# Computational design of a minibinder against an ATP-grasp domain-containing protein

A cysteine sits on a helix of the target within the site studied here, flanked by residues of very different character: a tyrosine, acidic side chains, a greasy stretch and, further along, an arginine. The target was an ATP-grasp domain-containing protein from unclassified Lachnospiraceae, and the sequence used may be one domain of it. The binder was a 73-residue minibinder. All structures and outcomes below were computed, not measured; no effect has been checked at the bench.

Target sequence: MENSFRYEDEVVIEEYIKGREFACGVIDGEALPPIEIIPKTGFFDYANKYQDGATEEVCPANISEEISERMKELTVRAFHALKLNVYSRADFLLDEKGNLYCLEVNTLPGMTAASLLPKEANVAGIAYGDLCELIIKKSLEARYE

Starting binder sequence: SPEEERLNRAYEMVLEDMKKEGVEEEYIELYKIAFKNIPSIDKKYELILMFVQMLEQGEFDKDAILNFPEKNQ

Predicted structure:
């Protein structure tokens, strides 16, 4: 059933917390529009779980402005509290009661054009090439501070 | 094209930084070879970012470099 593939994932299905999943990126201290990750079926299909096209991603996420702003605020707070530089991505779960849980902060998020953070940036008007150049420039600059 | 010029500038910035930081010649050569052989502009950016991350961590992963995905696009 589960493989001890990765960590927490052996966390076993019965401990799965029900809710909607989101990510929110931050670049140089400014949050990007949150993105929601939605399984394409209401039923989890094991064969397609990790395949490209197994989820639908909606950005900006279809959530209230209040929840969106809370998510952005938490993302920026985590970025500063962990003293991160340049960029990161925080992953969230929103439960049925409206509680937000930050599941992790990824300091090396995926950066393909199809990855979450670049999609958020695109919605904010930052084309992929511009995003990459910005991150590269800022990352090199941060090493000398 | 302007897009390619921007990409090449990013490539050169990282290459020069690796040289300045004293990165082993083996990794510098792997960077050059991989960049040359990748056909996609987006994939070239991914390669450059991977090397930036390794510079930031202070640690180079030869297997990750050698297995960097290449896709026809």
């Amino acid at each position: 059933m589960e493989n001890s593939f990765r960590y927490e994932d052996e966390v076993v299905i019965e401990e799965y917390i029900k809710g909607r999943e989101f990510a929110c990126g931050v670049i140089d201290g400014e949050a990007l529009p949150p993105i929601e990750i939605i399984p394409k079926t209401g039923f989890f299909d094991y064969a397609n779980k990790y395949q490209d096209g197994a989820t639908e991603e909606v950005c900006p996420a279809n959530i209230s402005e209040e929840i969106s702003e809370r998510m952005k605020e938490l993302t920026v707070r985590a970025f500063h509290a962990l003293k991160l530089n340049v960029y990161s991505r925080a992953d969230f779960l929103l439960d049925e009661k409206g509680n937000l849980y930050c599941l992790e902060v990824n300091t090396l998020p995926g950066m393909t054009a199809a990855s979450l953070l670049p999609k958020e940036a695109n919605v904010a008007g930052i084309a992929y090439g511009d995003l990459c150049e910005l991150i590269i420039k800022k990352s090199l600059e941060a090493r000398y501070e | 094209s302007p897009e390619e010029e921007r990409l090449n500038r990013a490539y050169e910035m990282v290459l020069e930084d690796m040289k300045k930081e004293g990165v082993e010649e083996e990794y510098i050569e792997l960077y050059k070879i991989a960049f040359k052989n990748i056909p996609s502009i987006d994939k070239k950016y991914e390669l450059i970012l991977m090397f930036v991350q390794m510079l930031e961590q202070g640690e180079f992963d030869k297997d990750a470099i050698l297995n960097f995905p290449e896709k026809n696009q």

The cysteine is C132. In the starting model, binder helices 1 and 3 covered the site. On helix 1, R6 paired with target D130, M13 lay against K137 and L140, and D17 and E21 both reached R143 and Y144. On helix 3, D42 met Y128, Y45 covered G129 and C132, E46 touched T112, and L49 filled a pocket lined by M111, C132, I135 and I136. I48 and V52 added contacts to I136, and Q53 reached Y87 and L108. Each candidate below changed two binder residues and was compared with the running best.

## E46Q+L49W

Scored the E46Q+L49W variant; predicted verdict: strongly detrimental. Both swaps lay on helix 3, where E46 had touched target T112 and L49 had contacted M111, C132, I135 and I136. The model found no dependable placement for the new binder, so no replacement contacts could be read. Tryptophan is much larger than leucine and may have been too bulky for that greasy pocket. The starting design remained the running best.

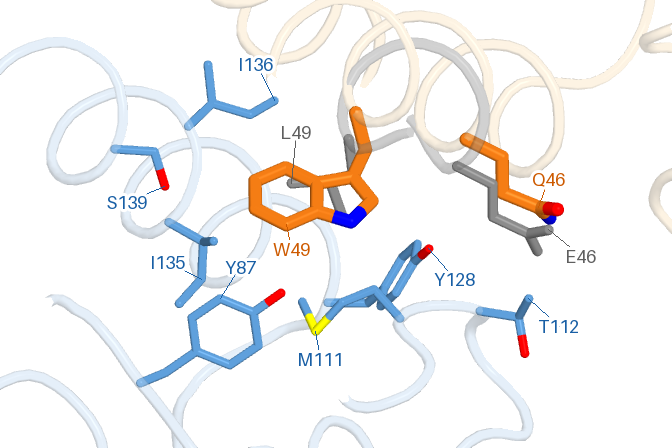
Close-up of L49W and E46Q, with target residues Y87, M111, T112, Y128, I135, I136 and S139; the old side chain is gray, the new one orange and the target blue. In every panel, a dashed line is a polar contact in that particular model; only those that persist from model to model count as bonds in the text.

## Y45F+E46D

Predicted affinity class for Y45F+E46D: severely compromised. Y45F removed only the hydroxyl from the ring that covered target G129 and C132, while E46D kept the negative charge beside T112 but shortened the side chain. The binder again lost any reliable docked position. Two such modest changes do not obviously account for so large a drop, and the pair leaves the blame undivided. Neither swap was kept.

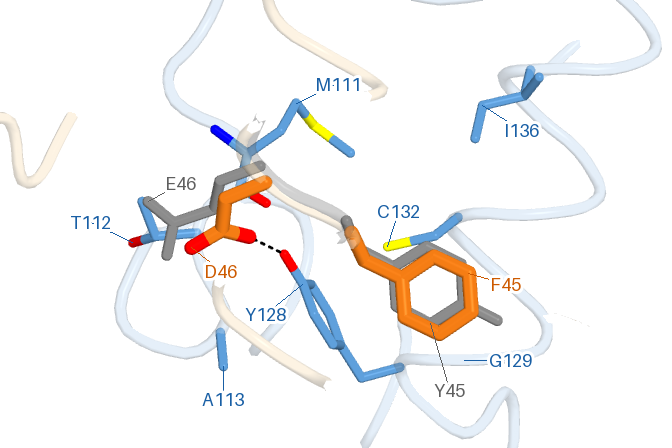
Close-up of Y45F and E46D, with target residues M111, T112, A113, Y128, G129, C132 and I136.

## E46G+V52A

E46G+V52A — predicted call: much worse. E46 had touched target T112 and V52 had lain against I136, both from helix 3. Glycine has no side chain and alanine only a small one, so the likely cost was lost contact surface, perhaps with a less stable helix at the glycine. No trustworthy interface was modelled. The running best was unchanged.

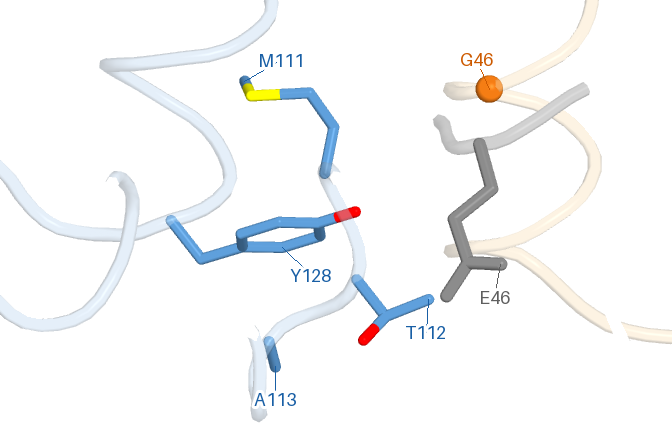
Close-up of E46G, with target residues M111, T112, A113 and Y128.

## E46F+I48F

Scored the E46F+I48F variant; predicted verdict: strongly detrimental. Here the complex was still modelled. F46 left target T112 for M111, and F48 kept the contact with I136. Around them, M13 lost L140, L49 lost C132, and V52 exchanged I136 for S139 and L140; E56 gained a hydrogen bond to N85. The two added rings probably disturbed their neighbors more than they contributed. Both swaps were dropped.

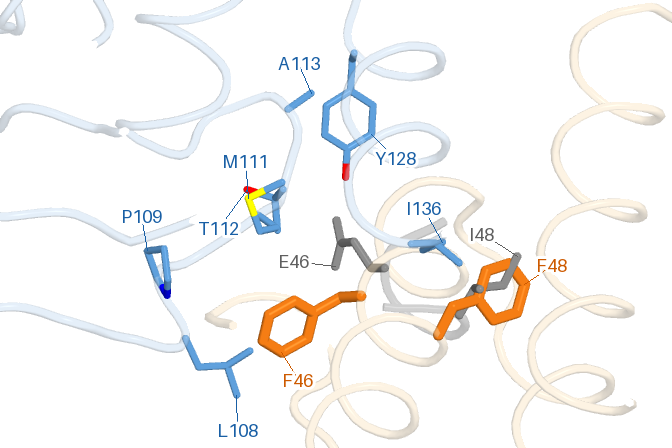
Close-up of E46F and I48F, with target residues L108, P109, M111, T112, A113, Y128 and I136.

## V14M+Y45Q

Predicted affinity class for V14M+Y45Q: compromised. V14, on helix 1, had only grazed target I136 and L140, and M14 grazed L140 alone. On helix 3, Q45 held G129 but lost C132, and D42 lost Y128. New contacts from Q53 to the backbone of P109 and from Q57 to L108 did not make up the difference. Glutamine lacks the aromatic ring of tyrosine, which may explain the weaker cover over C132. The running best stood.

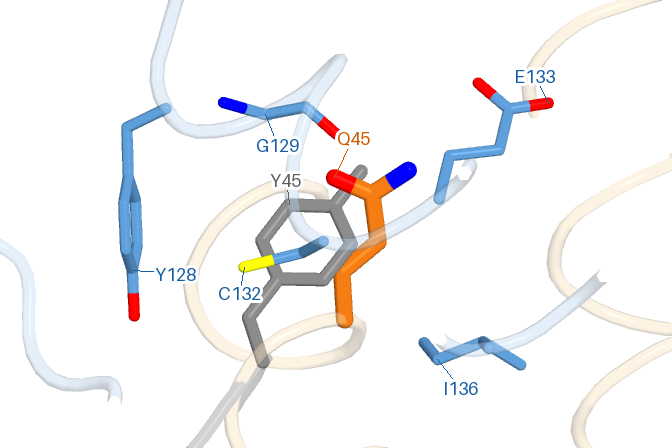
Close-up of Y45Q, with target residues Y128, G129, C132, E133 and I136.

## E21M+D42L

E21M+D42L — predicted call: no real difference. On helix 1, M21 still lay against target R143 but gave up the salt bridge to it and the hydrogen bond to Y144. On helix 3, L42 kept the contact with Y128. D17 and E46 gained packing, on R143 and Y128 respectively, and Q53 bonded to the backbone of P109, while V52 lost I136. Added nonpolar surface may have offset the lost charge pairing. With no gain predicted, neither swap was carried forward.

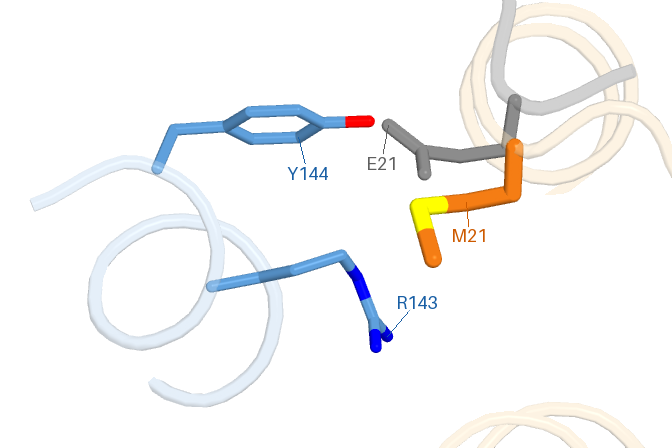
Close-up of E21M, with target residues R143 and Y144.

## E21K+E46I

Scored the E21K+E46I variant; predicted verdict: detrimental. E21 had paired with target R143; K21 placed a second positive charge near that arginine and rested on Y144 instead. I46 swapped T112 for M111. Elsewhere, M13 lost L140, L49 lost C132 and Q53 lost its hydrogen bond to Y87. Repulsion between like charges at R143 was a plausible part of the cost, though the swap at 46 was not separated from it. The running best was retained.

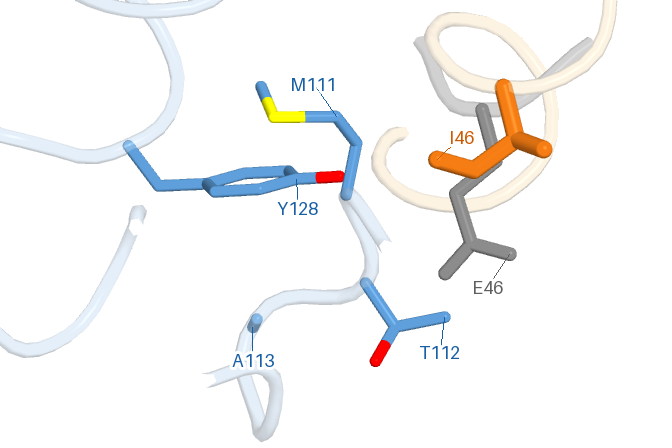
Close-up of E46I, with target residues M111, T112, A113 and Y128.

## E46W+L49F

Predicted affinity class for E46W+L49F: severely compromised. Both swaps put large aromatic rings on helix 3, one in place of the acid near target T112, the other in place of the leucine among M111, C132, I135 and I136. No dependable pose emerged. As with L49W, a ring may simply have fitted this pocket poorly, although position 46 changed as well. The design carried forward was still the original.

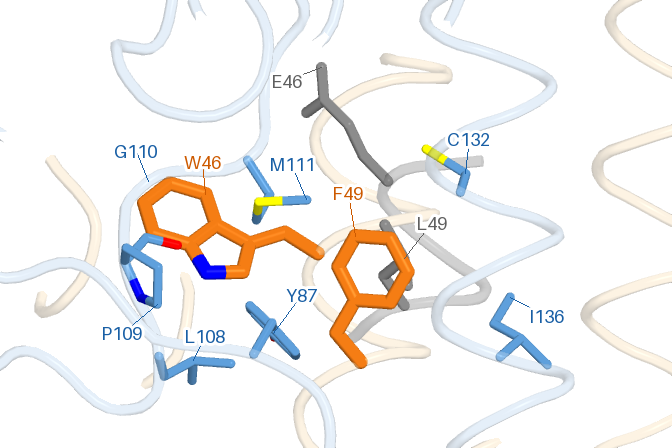
Close-up of L49F and E46W, with target residues Y87, L108, P109, G110, M111, C132 and I136.

## Y45Q+L49S

Y45Q+L49S — predicted call: much worse. The swaps replaced two neighboring helix 3 contacts to target C132 with polar side chains, and the modelled interface could no longer be trusted. Y45Q had cost less when paired with V14M, which hints that L49S added to the damage: serine is small and polar, a poor match for M111, I135 and I136. Neither swap was adopted.

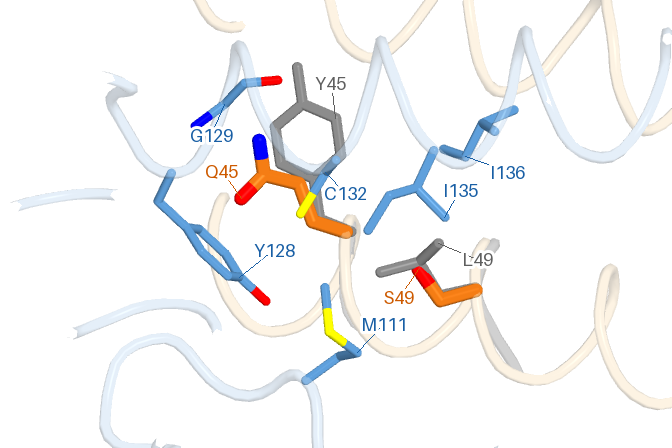
Close-up of L49S and Y45Q, the variant laid onto the earlier design's pose, with target residues M111, Y128, G129, C132, I135 and I136.

## V14A+E46Q

Scored the V14A+E46Q variant; predicted verdict: detrimental. A14 kept only a marginal touch on target L140, losing the one to I136. Q46 stayed on T112, but without the negative charge of glutamate. V52 moved from I136 to L140. The smaller alanine may have left helix 1 less well packed, yet the contact changes were minor and do not settle which swap mattered. The running best did not change.

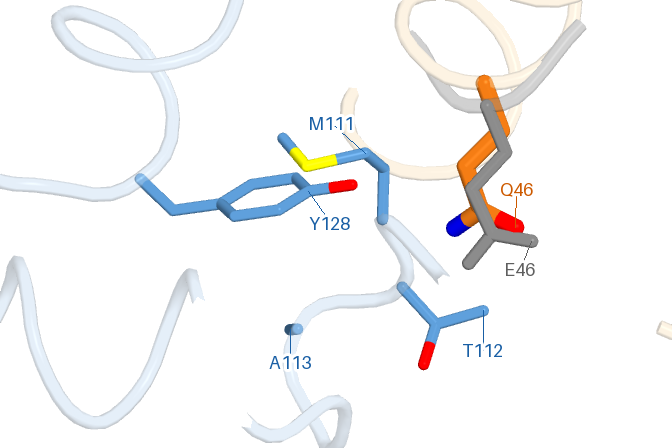
Close-up of E46Q, with target residues M111, T112, A113 and Y128.

## Y45F+Q57E

Predicted affinity class for Y45F+Q57E: compromised. F45 kept target G129 and C132 and even added Y128, while E57 grazed L108 just as Q57 had. The contacts therefore do not explain the loss. The missing tyrosine hydroxyl and the new negative charge at 57 were both candidates for the cause. Both swaps were set aside.

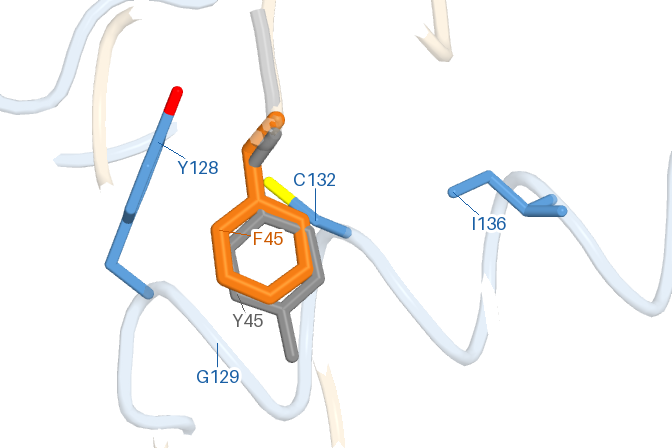
Close-up of Y45F, with target residues Y128, G129, C132 and I136.

## R6K+D42N

R6K+D42N — predicted call: much better. On helix 1, K6 kept the salt bridge to target D130 and the packing on E133, losing only its packing on D130. On helix 3, N42 stayed against Y128 without the negative charge of aspartate. So large a gain is not accounted for by contacts that changed so little, and the pair does not show which swap earned it. Both became part of the running best.

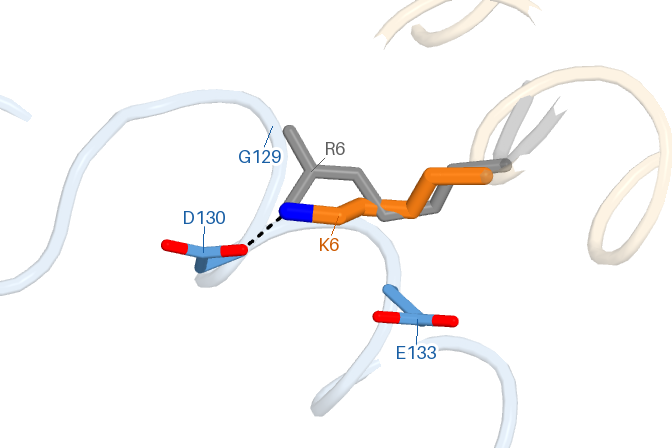
Close-up of R6K, with target residues G129, D130 and E133.

## A10L+Q53H

Scored the A10L+Q53H variant; predicted verdict: beneficial. A10, on helix 1, had only skimmed target I136; L10 packed on E133, I136 and K137. On helix 3, H53 held the contact with L108 that Q53 had made. K6 gained a salt bridge to E133 as R9 lost its own. The larger nonpolar side chain at 10 was the likelier contributor, though histidine was not tested apart from it. Both swaps joined K6 and N42 in the running best.

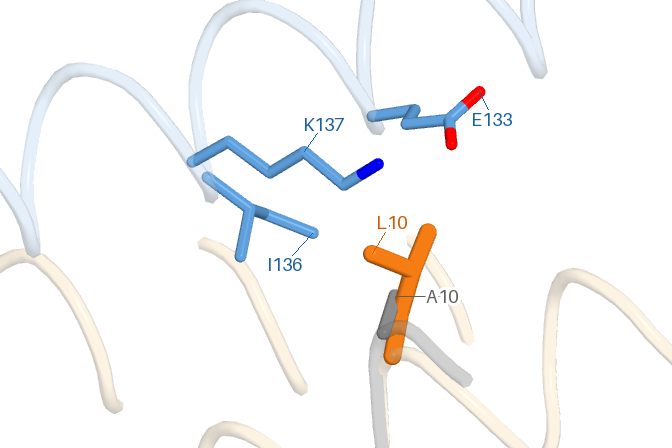
Close-up of A10L, with target residues E133, I136 and K137.

## E3L+Y45K

Predicted affinity class for E3L+Y45K: severely compromised. E3 had brushed target G129 from helix 1, and Y45 now covered Y128, G129 and C132. With both changed, the modelled complex lost its dependable arrangement. Lysine brings a charge where an aromatic ring had been, a likely poor exchange beside Y128 and C132, but E3L could have contributed. The running best was kept.

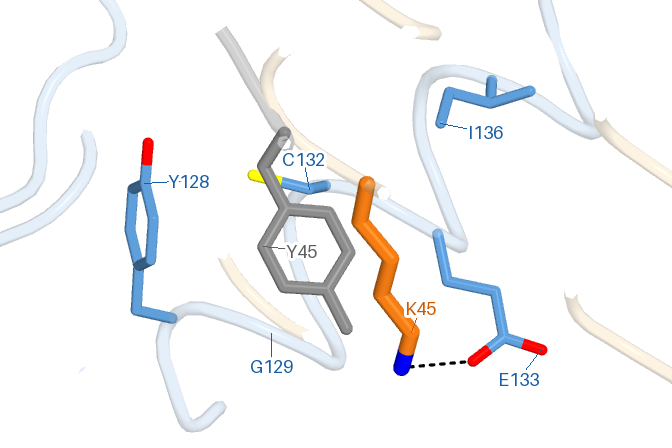
Close-up of Y45K, with target residues Y128, G129, C132, E133 and I136.

## E21I+Y45L

E21I+Y45L — predicted call: worse. E21 had bonded to and packed on target Y144; I21 merely brushed it. L45 held Y128 and C132 but lost G129. Isoleucine cannot replace the hydrogen bond of glutamate, and leucine has no aromatic ring, so each swap may have taken something away. Neither was carried forward.

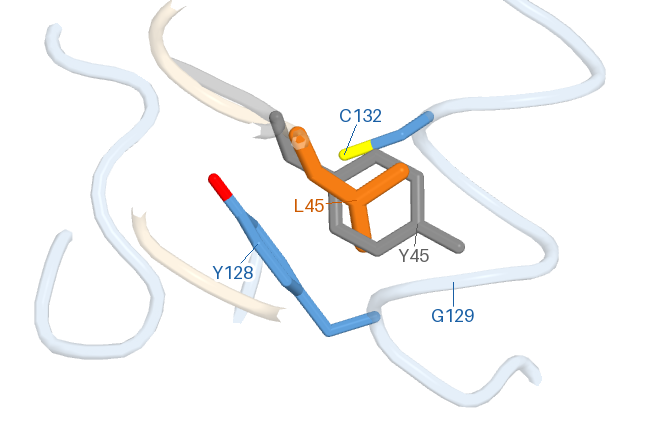
Close-up of Y45L, with target residues Y128, G129 and C132.

## K6Q+Y45N

Scored the K6Q+Y45N variant; predicted verdict: detrimental. Q6 replaced the salt bridges to target D130 and E133 with hydrogen bonds, and N45 kept C132 but lost Y128 and G129. L10 also lost K137, while E56 gained a hydrogen bond to S139. Losing a positive charge opposite two acids was probably unfavorable, as was the smaller, polar side chain at 45. The running best was unaffected.

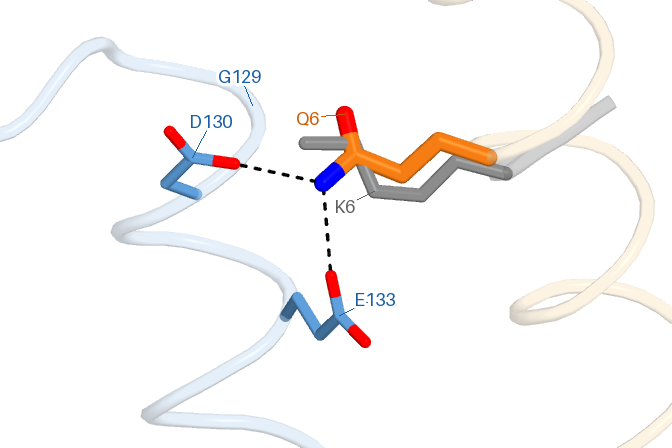
Close-up of K6Q, with target residues G129, D130 and E133.

## K6R+D17E

Predicted affinity class for K6R+D17E: essentially unaltered. R6 kept both salt bridges, to target D130 and E133, and packed on G129 as well. E17 kept L140 and the salt bridge to R143 but lost its contacts with Y144, and E21 lost its hydrogen bond there too. The retained positive charge at 6 may explain why little changed overall. Neither swap was adopted.

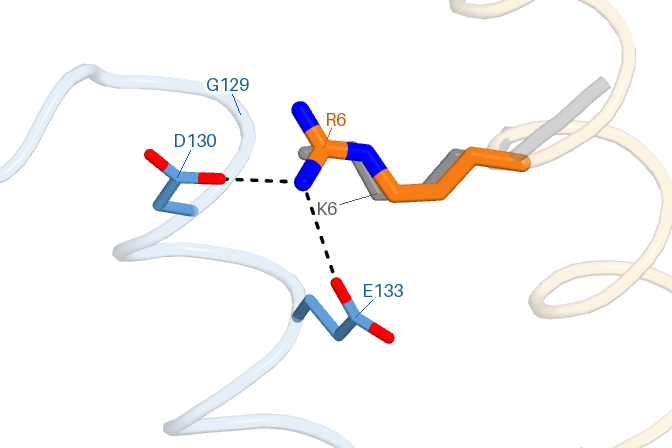
Close-up of K6R, with target residues G129, D130 and E133.

## D17E+E56N

D17E+E56N — predicted call: better. This time E17 kept its salt bridge to target R143 and its hold on L140 and Y144, and added packing on R143. On helix 3, N56 replaced a glancing acid with hydrogen bonds to the backbone of S139 and to R143. V14 gained L140, K20 gained a hydrogen bond to Y144, and V52 traded I136 for S139; E21 lost its bond to Y144. The new polar contacts from N56 likely helped, but the pair was not separated. Both swaps were carried forward.

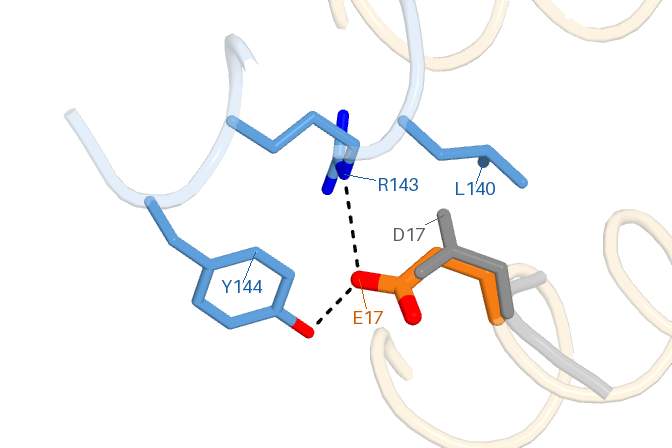
Close-up of D17E, with target residues L140, R143 and Y144.

## Final design

The overall best was this last candidate, which combined R6K, A10L, D17E, D42N, Q53H and E56N. It was predicted to bind far better than the starting design, through a confidently modelled interface.

Final binder sequence: SPEEEKLNRLYEMVLEEMKKEGVEEEYIELYKIAFKNIPSINKKYELILMFVHMLNQGEFDKDAILNFPEKNQ

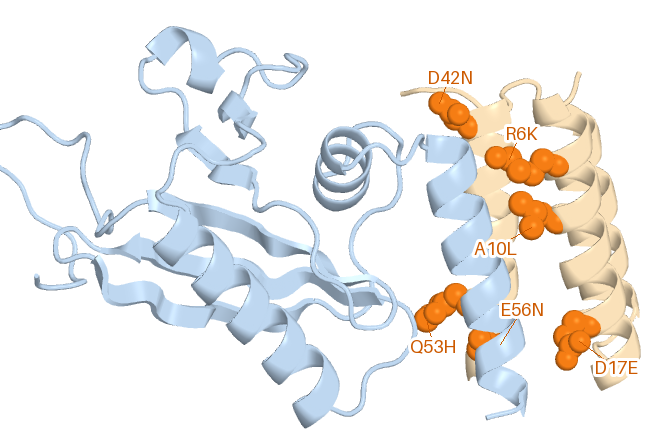
The whole final complex, with the target pale blue, the binder pale orange and the side chains that differ from the start shown as orange spheres.

## What this target wants from a binder

The predictions favored a greasy center with charged and polar contacts around it. At the center, leucine at 49 suited the pocket of M111, C132, I135 and I136. Tryptophan, phenylalanine and serine there all came with large predicted losses, though always beside a second swap. Tyrosine at 45 was the best choice seen against Y128, G129 and C132. Every replacement accompanied a loss, even phenylalanine, which kept the contacts.

Next to D130 and E133, position 6 favored a positive charge. Lysine and arginine both formed salt bridges, and neutral glutamine came with a loss. Leucine at 10 added useful nonpolar contact with I136 and its neighbors, in the one pair that tested it.

Around R143 and Y144, an acid at 17 served well, and a positive charge at 21 is best avoided. E21 was not strictly essential, since methionine was tolerated alongside D42L. Asparagine at 56 offered hydrogen bonds to S139 and R143.

Glutamate at 46, facing T112, was never improved upon, whether by polar, small, greasy or aromatic residues, though a partner always changed too. At 42, facing Y128, asparagine belonged to the most favorable pair, but its own share remains unknown. For a new binder, the predictions favor keeping L49, Y45 and E46, matching charges at both ends of the site, and testing the paired swaps singly.